Client: Which surface does my binder cover? The target is the phosphomevalonate dehydratase small subunit-like domain-containing protein from bacteria.

Target sequence: MERTYHCAKIAKGTAEAEALVSKDAVCFYLVVPETGELIERNHDINGKNVAGKILVMPSGKGSSVVQADGLYKLLMKGKHPAGLIVETADTVLVTAAVAMEIPMVHKVEPEFFSEIKDGDFVHMDATNGVITVKS

Starting binder: NELEELLELLEELFKEAVENVDDDFVEEEPLKFVEEYVNELKNSDMDEDDKEEALEIFIRIMSRFVEIVLNQ

Computed backbone of the complex, before any changes:
């Protein structure tokens, strides 16, 4: 079964992978660069791995230094997300996603967030503003 | 001082890069990022070695951004 949702581009490109859906904002500095595992007590996706996933989250979080450096360290180890889908974009994450060539979108049709399930296979076309979900 | 001078130079180069992009969203957000990062580093209680490491990462991030925007 396949569903398509429209969205707005932040950082161009395409990616396809399983979705990792987080109800909590993610601070990339708390993701272990060597493994891609998020270690943050009481976090919705604590213990889960972001590497190569389409990460669906409300937003990033953390200071400008912490957020940017965290994502950069993941990139250098090849443990960064394959794509980013956010409810709310922030200055730091926007710039980092562009600089690191990680496809990123926002302003997604609200039905997407109510329907997306952890592990759903997602094809994300940030360049054209289209998300396709296979469940 | 040398840190402030370097940051001002990077900001100027960044403004040039952003002006060559036709996406208003991208233009505004990168400038805000530079300002926020610079202010955070200036006001940080980090020791000098930690600040130098953060600055090095910042330069690498901004260099990648400029390269992508202007040449790709």
């Amino acid at each position: 079964m396949e569903r398509t949702y429209h969205c707005a581009k932040i950082a161009k490109g395409t990616a396809e992978a399983e979705a990792l859906v987080s109800k909590d904002a993610v601070c990339f500095y708390l993701v272990v660069p060597e493994t891609g595992e998020l270690i943050e007590r009481n976090h919705d996706i604590n213990g889960k791995n972001v590497a190569g996933k389409i990460l669906v989250m409300p937003s990033g979080k953390g200071s400008s230094v912490v957020q940017a450096d965290g994502l950069y360290k993941l990139l250098m180890k090849g443990k960064h997300p394959a794509g980013l889908i956010v409810e709310t974009a922030d200055t730091v994450l926007v710039t980092a996603a562009v600089a690191m060539e990680i496809p990123m979108v926002h302003k997604v049709e609200p039905e997407f967030f109510s329907e997306i399930k952890d592990g759903d296979f997602v094809h994300m076309d940030a360049t054209n503003g289209v998300i396709t979900v296979k469940s | 001082n040398e840190l402030e001078e370097l940051l001002e130079l990077l900001e100027e180069l960044f403004k040039e890069a952003v002006e060559n992009v036709d996406d208003d969203f991208v233009e505004e957000e990168p400038l805000k990022f530079v300002e926020e990062y610079v202010n955070e580093l200036k006001n940080s209680d980090m020791d000098e070695d930690d600040k130098e490491e953060a600055l090095e990462i910042f330069i690498r991030i901004m260099s990648r951004f400029v390269e992508i925007v202007l040449n790709q």

Consultant: It covers a largely hydrophobic helical patch running from target Thr91 to Met100, a neighbouring stretch from Ser63 to Tyr72, and a strand at Ile10. All structures and binding outcomes here are computed, and none has been tested experimentally.

Client: Take the candidate with E29L, P30L and Q72L. Binder Glu29 hydrogen-bonds to target Thr91 and touches Val94, while Pro30 and Gln72 only graze target Thr95 and Lys12, respectively.

Consultant: Together they are expected to reduce affinity, so the start remains the parent sequence. No reliable bound arrangement emerges. Losing the hydrogen bond may matter, but no mutation can be singled out.

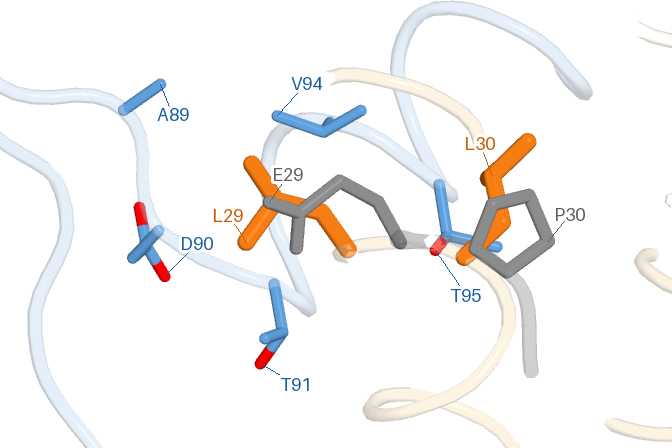
E29L and P30L near target Thr91, Val94 and Thr95, with old side chains gray, new ones orange and target residues blue. Dashes in these pictures mark polar contacts in a single prediction; the discussion ignores those that don't recur across predictions.

Client: What about Q72R, at that terminal glutamine brushing target Lys12?

Consultant: Predicted binding is essentially unchanged, and the parent sequence stays. The variant's placement is uncertain, so I can infer little about the arginine.

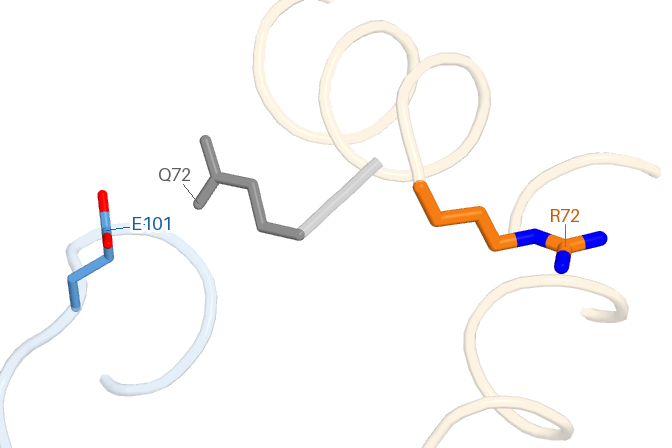
Q72R laid onto the earlier pose, with target Glu101.

Client: And E40Q? Glu40, in the binder's second helix, lies against target Ser63 and Val65, hydrogen-bonding to Ser63 and the backbone of Ser64 and Val65.

Consultant: This is predicted to strengthen binding greatly, and it becomes the parent sequence. Gln40 keeps a hydrogen bond to the target's Ser64 backbone, and the binder shifts. Its Phe14 reaches target Thr91 and Thr95 and its Asp22 bonds to His106, though some other contacts disappear. The new seating may explain more than the glutamine's own contacts do.

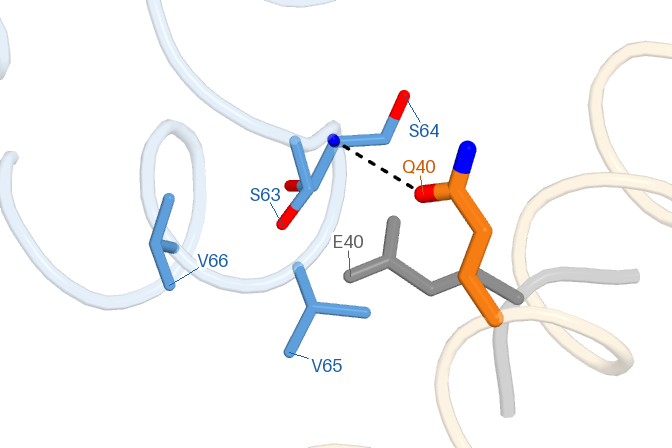
E40Q beside target Ser63, Ser64, Val65 and Val66.

Client: How does F58G fare? Phe58, in the binder's third helix, has no lasting contact with the target.

Consultant: It is expected to reduce affinity sharply, leaving no dependable pose. Phenylalanine probably supports the binder's own fold, whereas glycine removes that bulk and favors helices poorly.

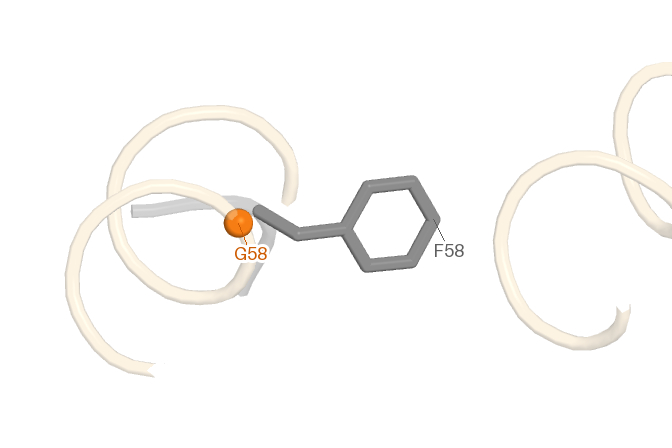
F58G, with no target residue close enough to draw.

Client: In the same helix, Ile57 rests against target Tyr72. What does I57V do?

Consultant: The mutation is predicted to weaken binding. Valine still reaches Tyr72, but binder Asp24, Phe25 and Met46 lose contacts with target Lys107, Thr91 and Val65, respectively. The shorter side chain may alter how the binder sits.

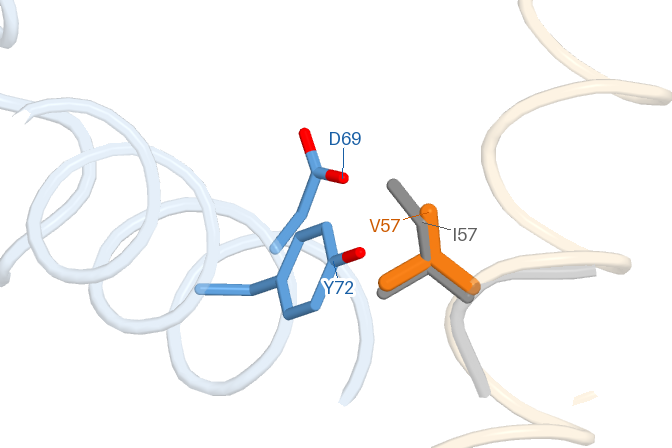
I57V near target Asp69 and Tyr72.

Client: Consider Y37F, where the second helix's tyrosine lies over target Ser64 and Val65.

Consultant: Removing the hydroxyl is expected to reduce affinity substantially. The ring keeps both contacts, and binder Met46 loses target Val65, which hardly explains so large an effect.

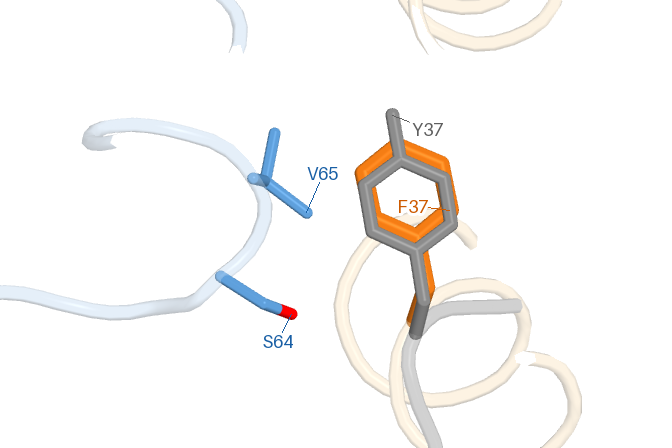
Y37F against target Ser64 and Val65.

Client: Asp24, in a binder loop, forms a salt bridge with target Lys107. What happens with D24E?

Consultant: Although the charge is preserved, it is predicted to weaken binding severely, and the pose becomes uncertain. The longer side chain may not suit this loop's geometry.

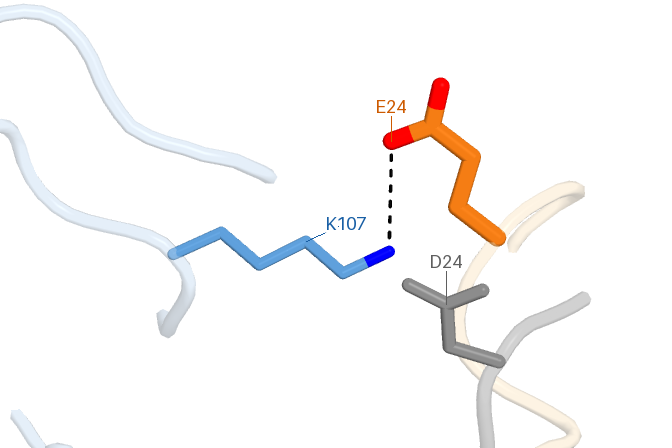
D24E beside target Lys107.

Client: And F14W? Phe14, in the binder's first helix, covers target Thr91 and Thr95.

Consultant: That candidate is expected to reduce affinity markedly. Tryptophan touches only Thr91, and binder Ile61 also loses Thr95. The larger ring probably keeps the binder from settling closely there.

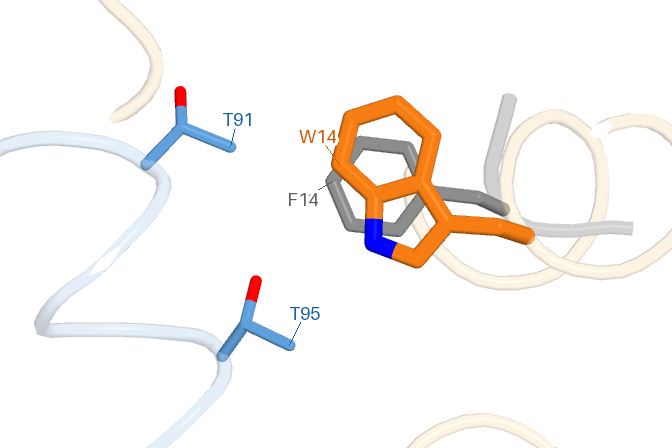
F14W with target Thr91 and Thr95.

Client: Suppose the E40Q parent sequence receives F33Y, Y37F and A54E. Binder Phe33 contacts target Thr91 and Val92, Tyr37 covers Ser64 and Val65, and Ala54 just brushes Asp69.

Consultant: The combination is predicted to strengthen binding, and all three mutations enter the parent sequence. Tyr33 adds target Ser64 and Thr95 to its contacts, while Phe37 keeps the tyrosine's partners. Glu54 forms a salt bridge with target Lys73, although it sits near the like-charged Asp69.

Binder Val21, Asp22 and Asp24 gain contacts with target Val94, Lys9 and Ala8, respectively, while the bond to His106 and salt bridge to Lys107 disappear. This candidate cannot apportion credit, but since Y37F fared badly alone, its effect may depend on its companions.

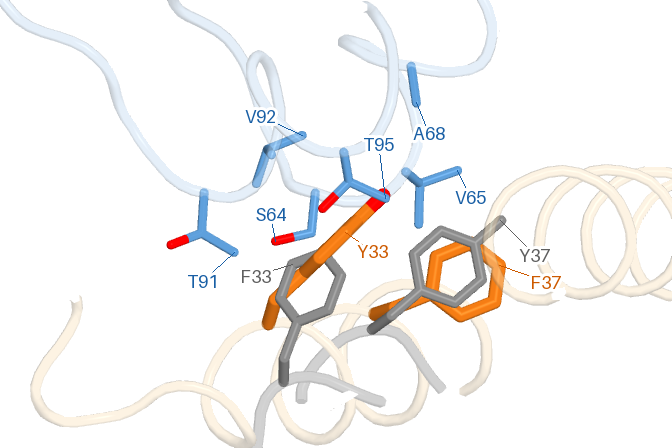
F33Y and Y37F among target Ser64, Val65, Ala68, Thr91, Val92 and Thr95.

Client: What about reversing one with Y33F? Tyr33 spans target Ser64, Thr91, Val92 and Thr95.

Consultant: The reversal is predicted to weaken binding considerably. Phe33 and binder Phe25 both lose target Thr91, and binder Ile61 loses Thr95. This isolates the hydroxyl's value in this sequence. It may help position the ring among polar side chains, though no hydrogen bond to the target appears.

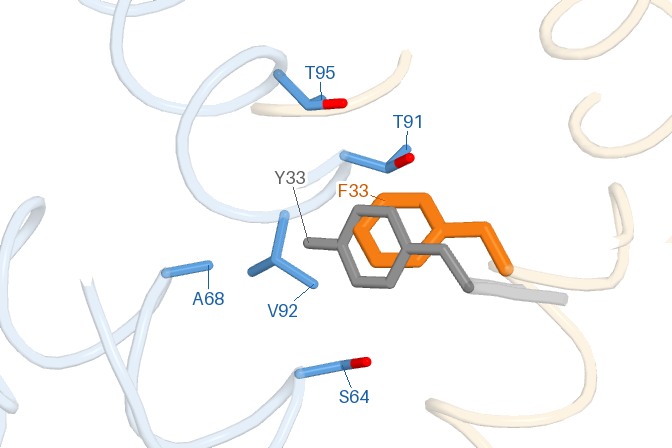
Y33F with target Ser64, Ala68, Thr91, Val92 and Thr95.

Client: Binder Glu29, in the loop, now has no persistent target contact. How about E29A?

Consultant: Expect a large reduction in predicted affinity. Ala29 meets target Thr91 and Val94, and binder Val26 and Lys32 gain contacts. However, binder Phe14 loses target Thr95, and Val21 loses Ile10 and Val94. The loop seems to rearrange at the first helix's expense, so new contacts need not mean a better fit.

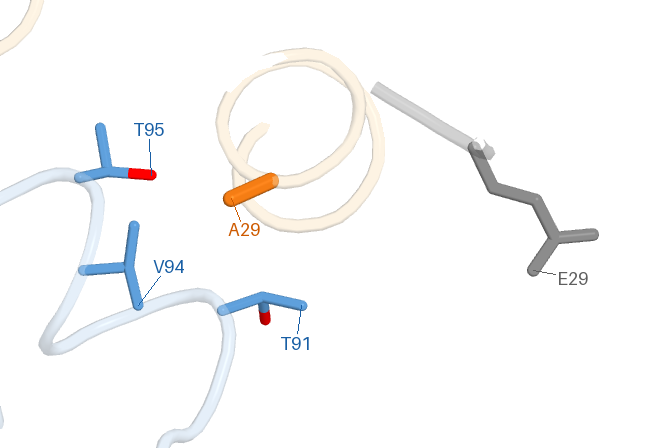
E29A near target Thr91, Val94 and Thr95, with the old binder laid onto the new pose.

Client: Take Y33Q, E54Y and M62T together. Tyr33 bridges target Ser64 and the Thr91 helix, Glu54 pairs with Lys73 near Asp69, and Met62 skims Thr95.

Consultant: These are predicted to weaken binding drastically, with no trustworthy placement. Losing the ring or the salt bridge could contribute, as could threonine's poorer fit in a helix, but their effects cannot be separated.

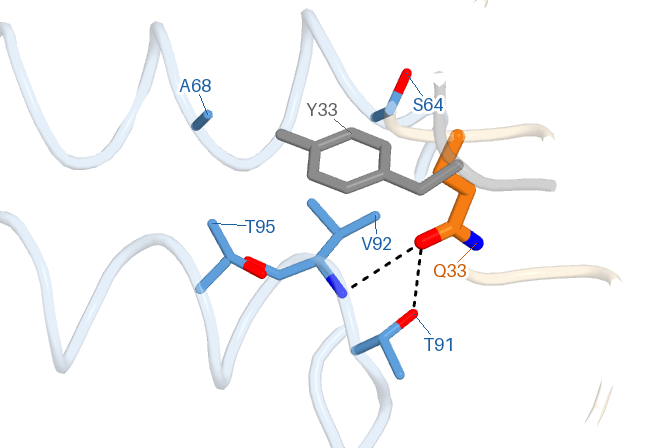
Y33Q with target Ser64, Ala68, Thr91, Val92 and Thr95.

Client: And Q40D? Binder Gln40 now hydrogen-bonds to the target backbone at Ser64 and Val65.

Consultant: It is expected to leave affinity about the same, so glutamine stays. Aspartate only grazes target Ser63, Ser64 and Val65, and binder Ile61 loses target Ala68. Those hydrogen bonds therefore look dispensable here, and negative charge alone is unlikely to explain glutamate's poorer showing.

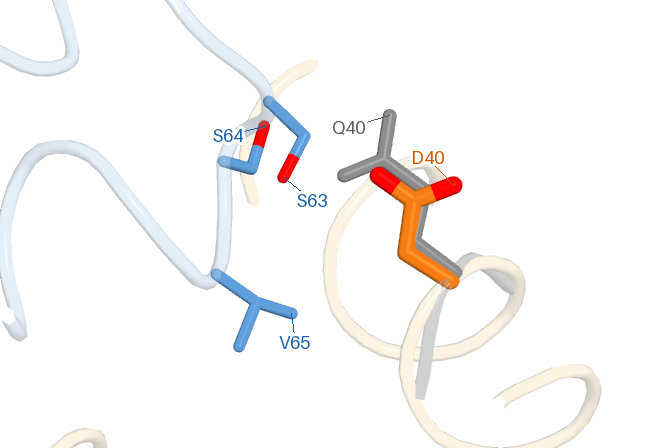
Q40D beside target Ser63, Ser64 and Val65.

Client: How does I57V behave in this parent sequence, where Ile57 still leans on target Tyr72?

Consultant: Again, it is expected to reduce affinity. Valine retains Tyr72, and binder Ile61 joins it. The binder's loop trades target Ala8 and Lys9 for His106 and Lys107, while its Tyr33 loses Thr91. Isoleucine's extra carbon may help set the binder's angle.

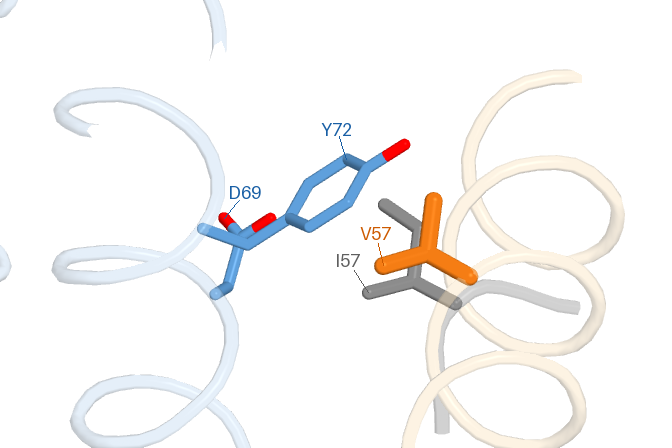
I57V with target Asp69 and Tyr72.

Client: What of F25Q? This loop phenylalanine nestles among target Ile10, Ala89, Asp90, Thr91, Val94 and His106.

Consultant: Binding is predicted to weaken greatly, and no convincing pose remains. A flexible, polar glutamine probably cannot replace a ring filling this partly hydrophobic pocket.

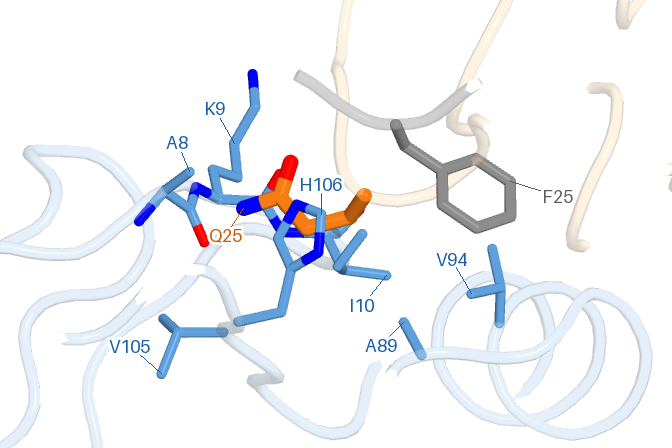
F25Q laid onto the earlier pose, near target Ile10, Ala89, Val94 and His106.

Client: Consider E27L, Y33L and F37M. Binder Glu27 hydrogen-bonds to target Thr91, Tyr33 lies between Ser64 and the Thr91 helix, and Phe37 covers Ser64 and Val65.

Consultant: The set is expected to reduce affinity steeply, and the binder's position is unresolved. Hydrophobic character alone may not replace the rings and hydrogen bond, though no single mutation can be blamed.

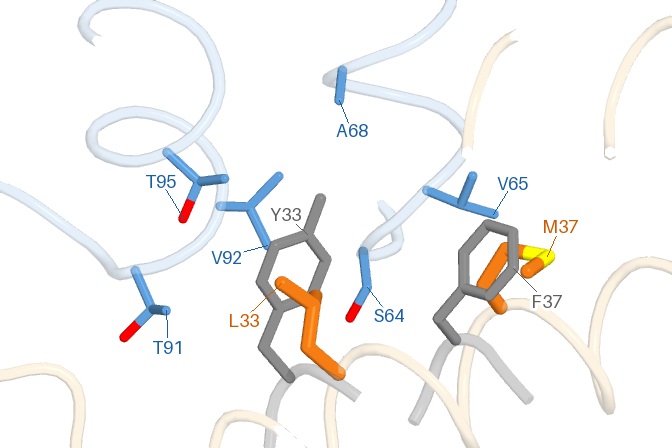
Y33L and F37M with target Ser64, Val65, Ala68, Thr91, Val92 and Thr95.

Client: And E36Y, where the second helix's glutamate hydrogen-bonds to target Ser64?

Consultant: It is predicted to weaken binding heavily, without a credible docked arrangement. A bulky ring probably cannot reproduce the carboxylate's bond to the serine.

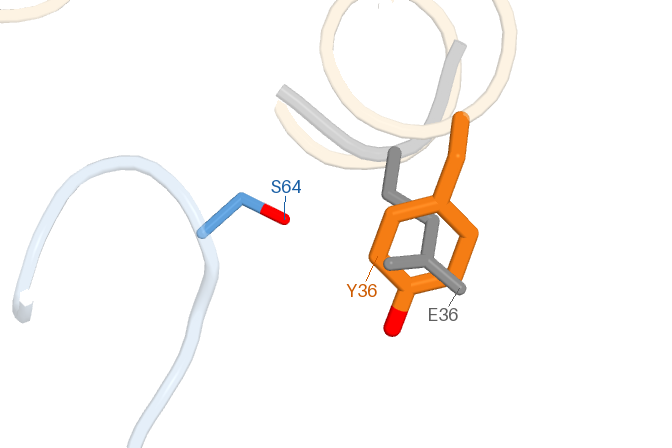
E36Y beside target Ser64.

Client: Which design comes out best overall?

Consultant: The one carrying F33Y, Y37F, E40Q and A54E. It is predicted to bind far more strongly than the start, with a confidently modelled interface.

Final binder: NELEELLELLEELFKEAVENVDDDFVEEEPLKYVEEFVNQLKNSDMDEDDKEEELEIFIRIMSRFVEIVLNQ

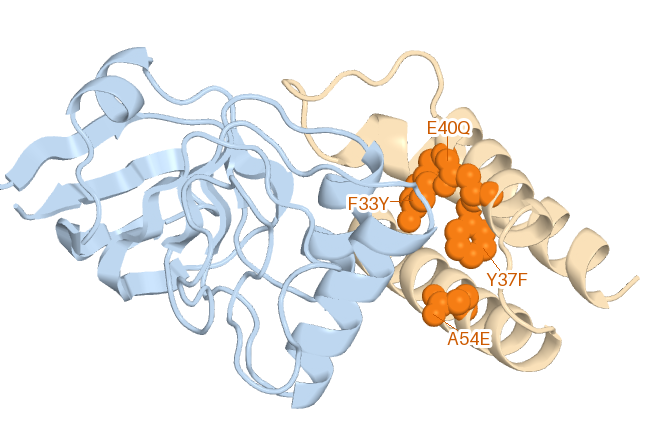
The final complex, with the target pale blue, the binder pale orange and side chains that differ from the start as orange spheres.

Client: So what does this target want from a binder?

Consultant: The predictions favor well-fitted aromatic rings around target Thr91: binder Phe25 in the pocket beside Ile10, Phe14 over Thr95, and Tyr33 reaching across to Ser64. Binder Ile61, Phe65 and Ile68 extend the hydrophobic cover toward target Val98, Ala99 and Met100, while Ile57 is preferred to valine against Tyr72.

Near target Ser64, they favor binder Glu36, with glutamine or aspartate at position 40. Binder Phe37 and Glu54, the latter paired with target Lys73, are supported only in combination with Tyr33.

The predictions argue against tryptophan at binder position 14, glutamine at 25 and tyrosine at 36. They also discourage lengthening binder Asp24 or trimming Glu29 and Phe58, which seem to matter even without steady target contacts.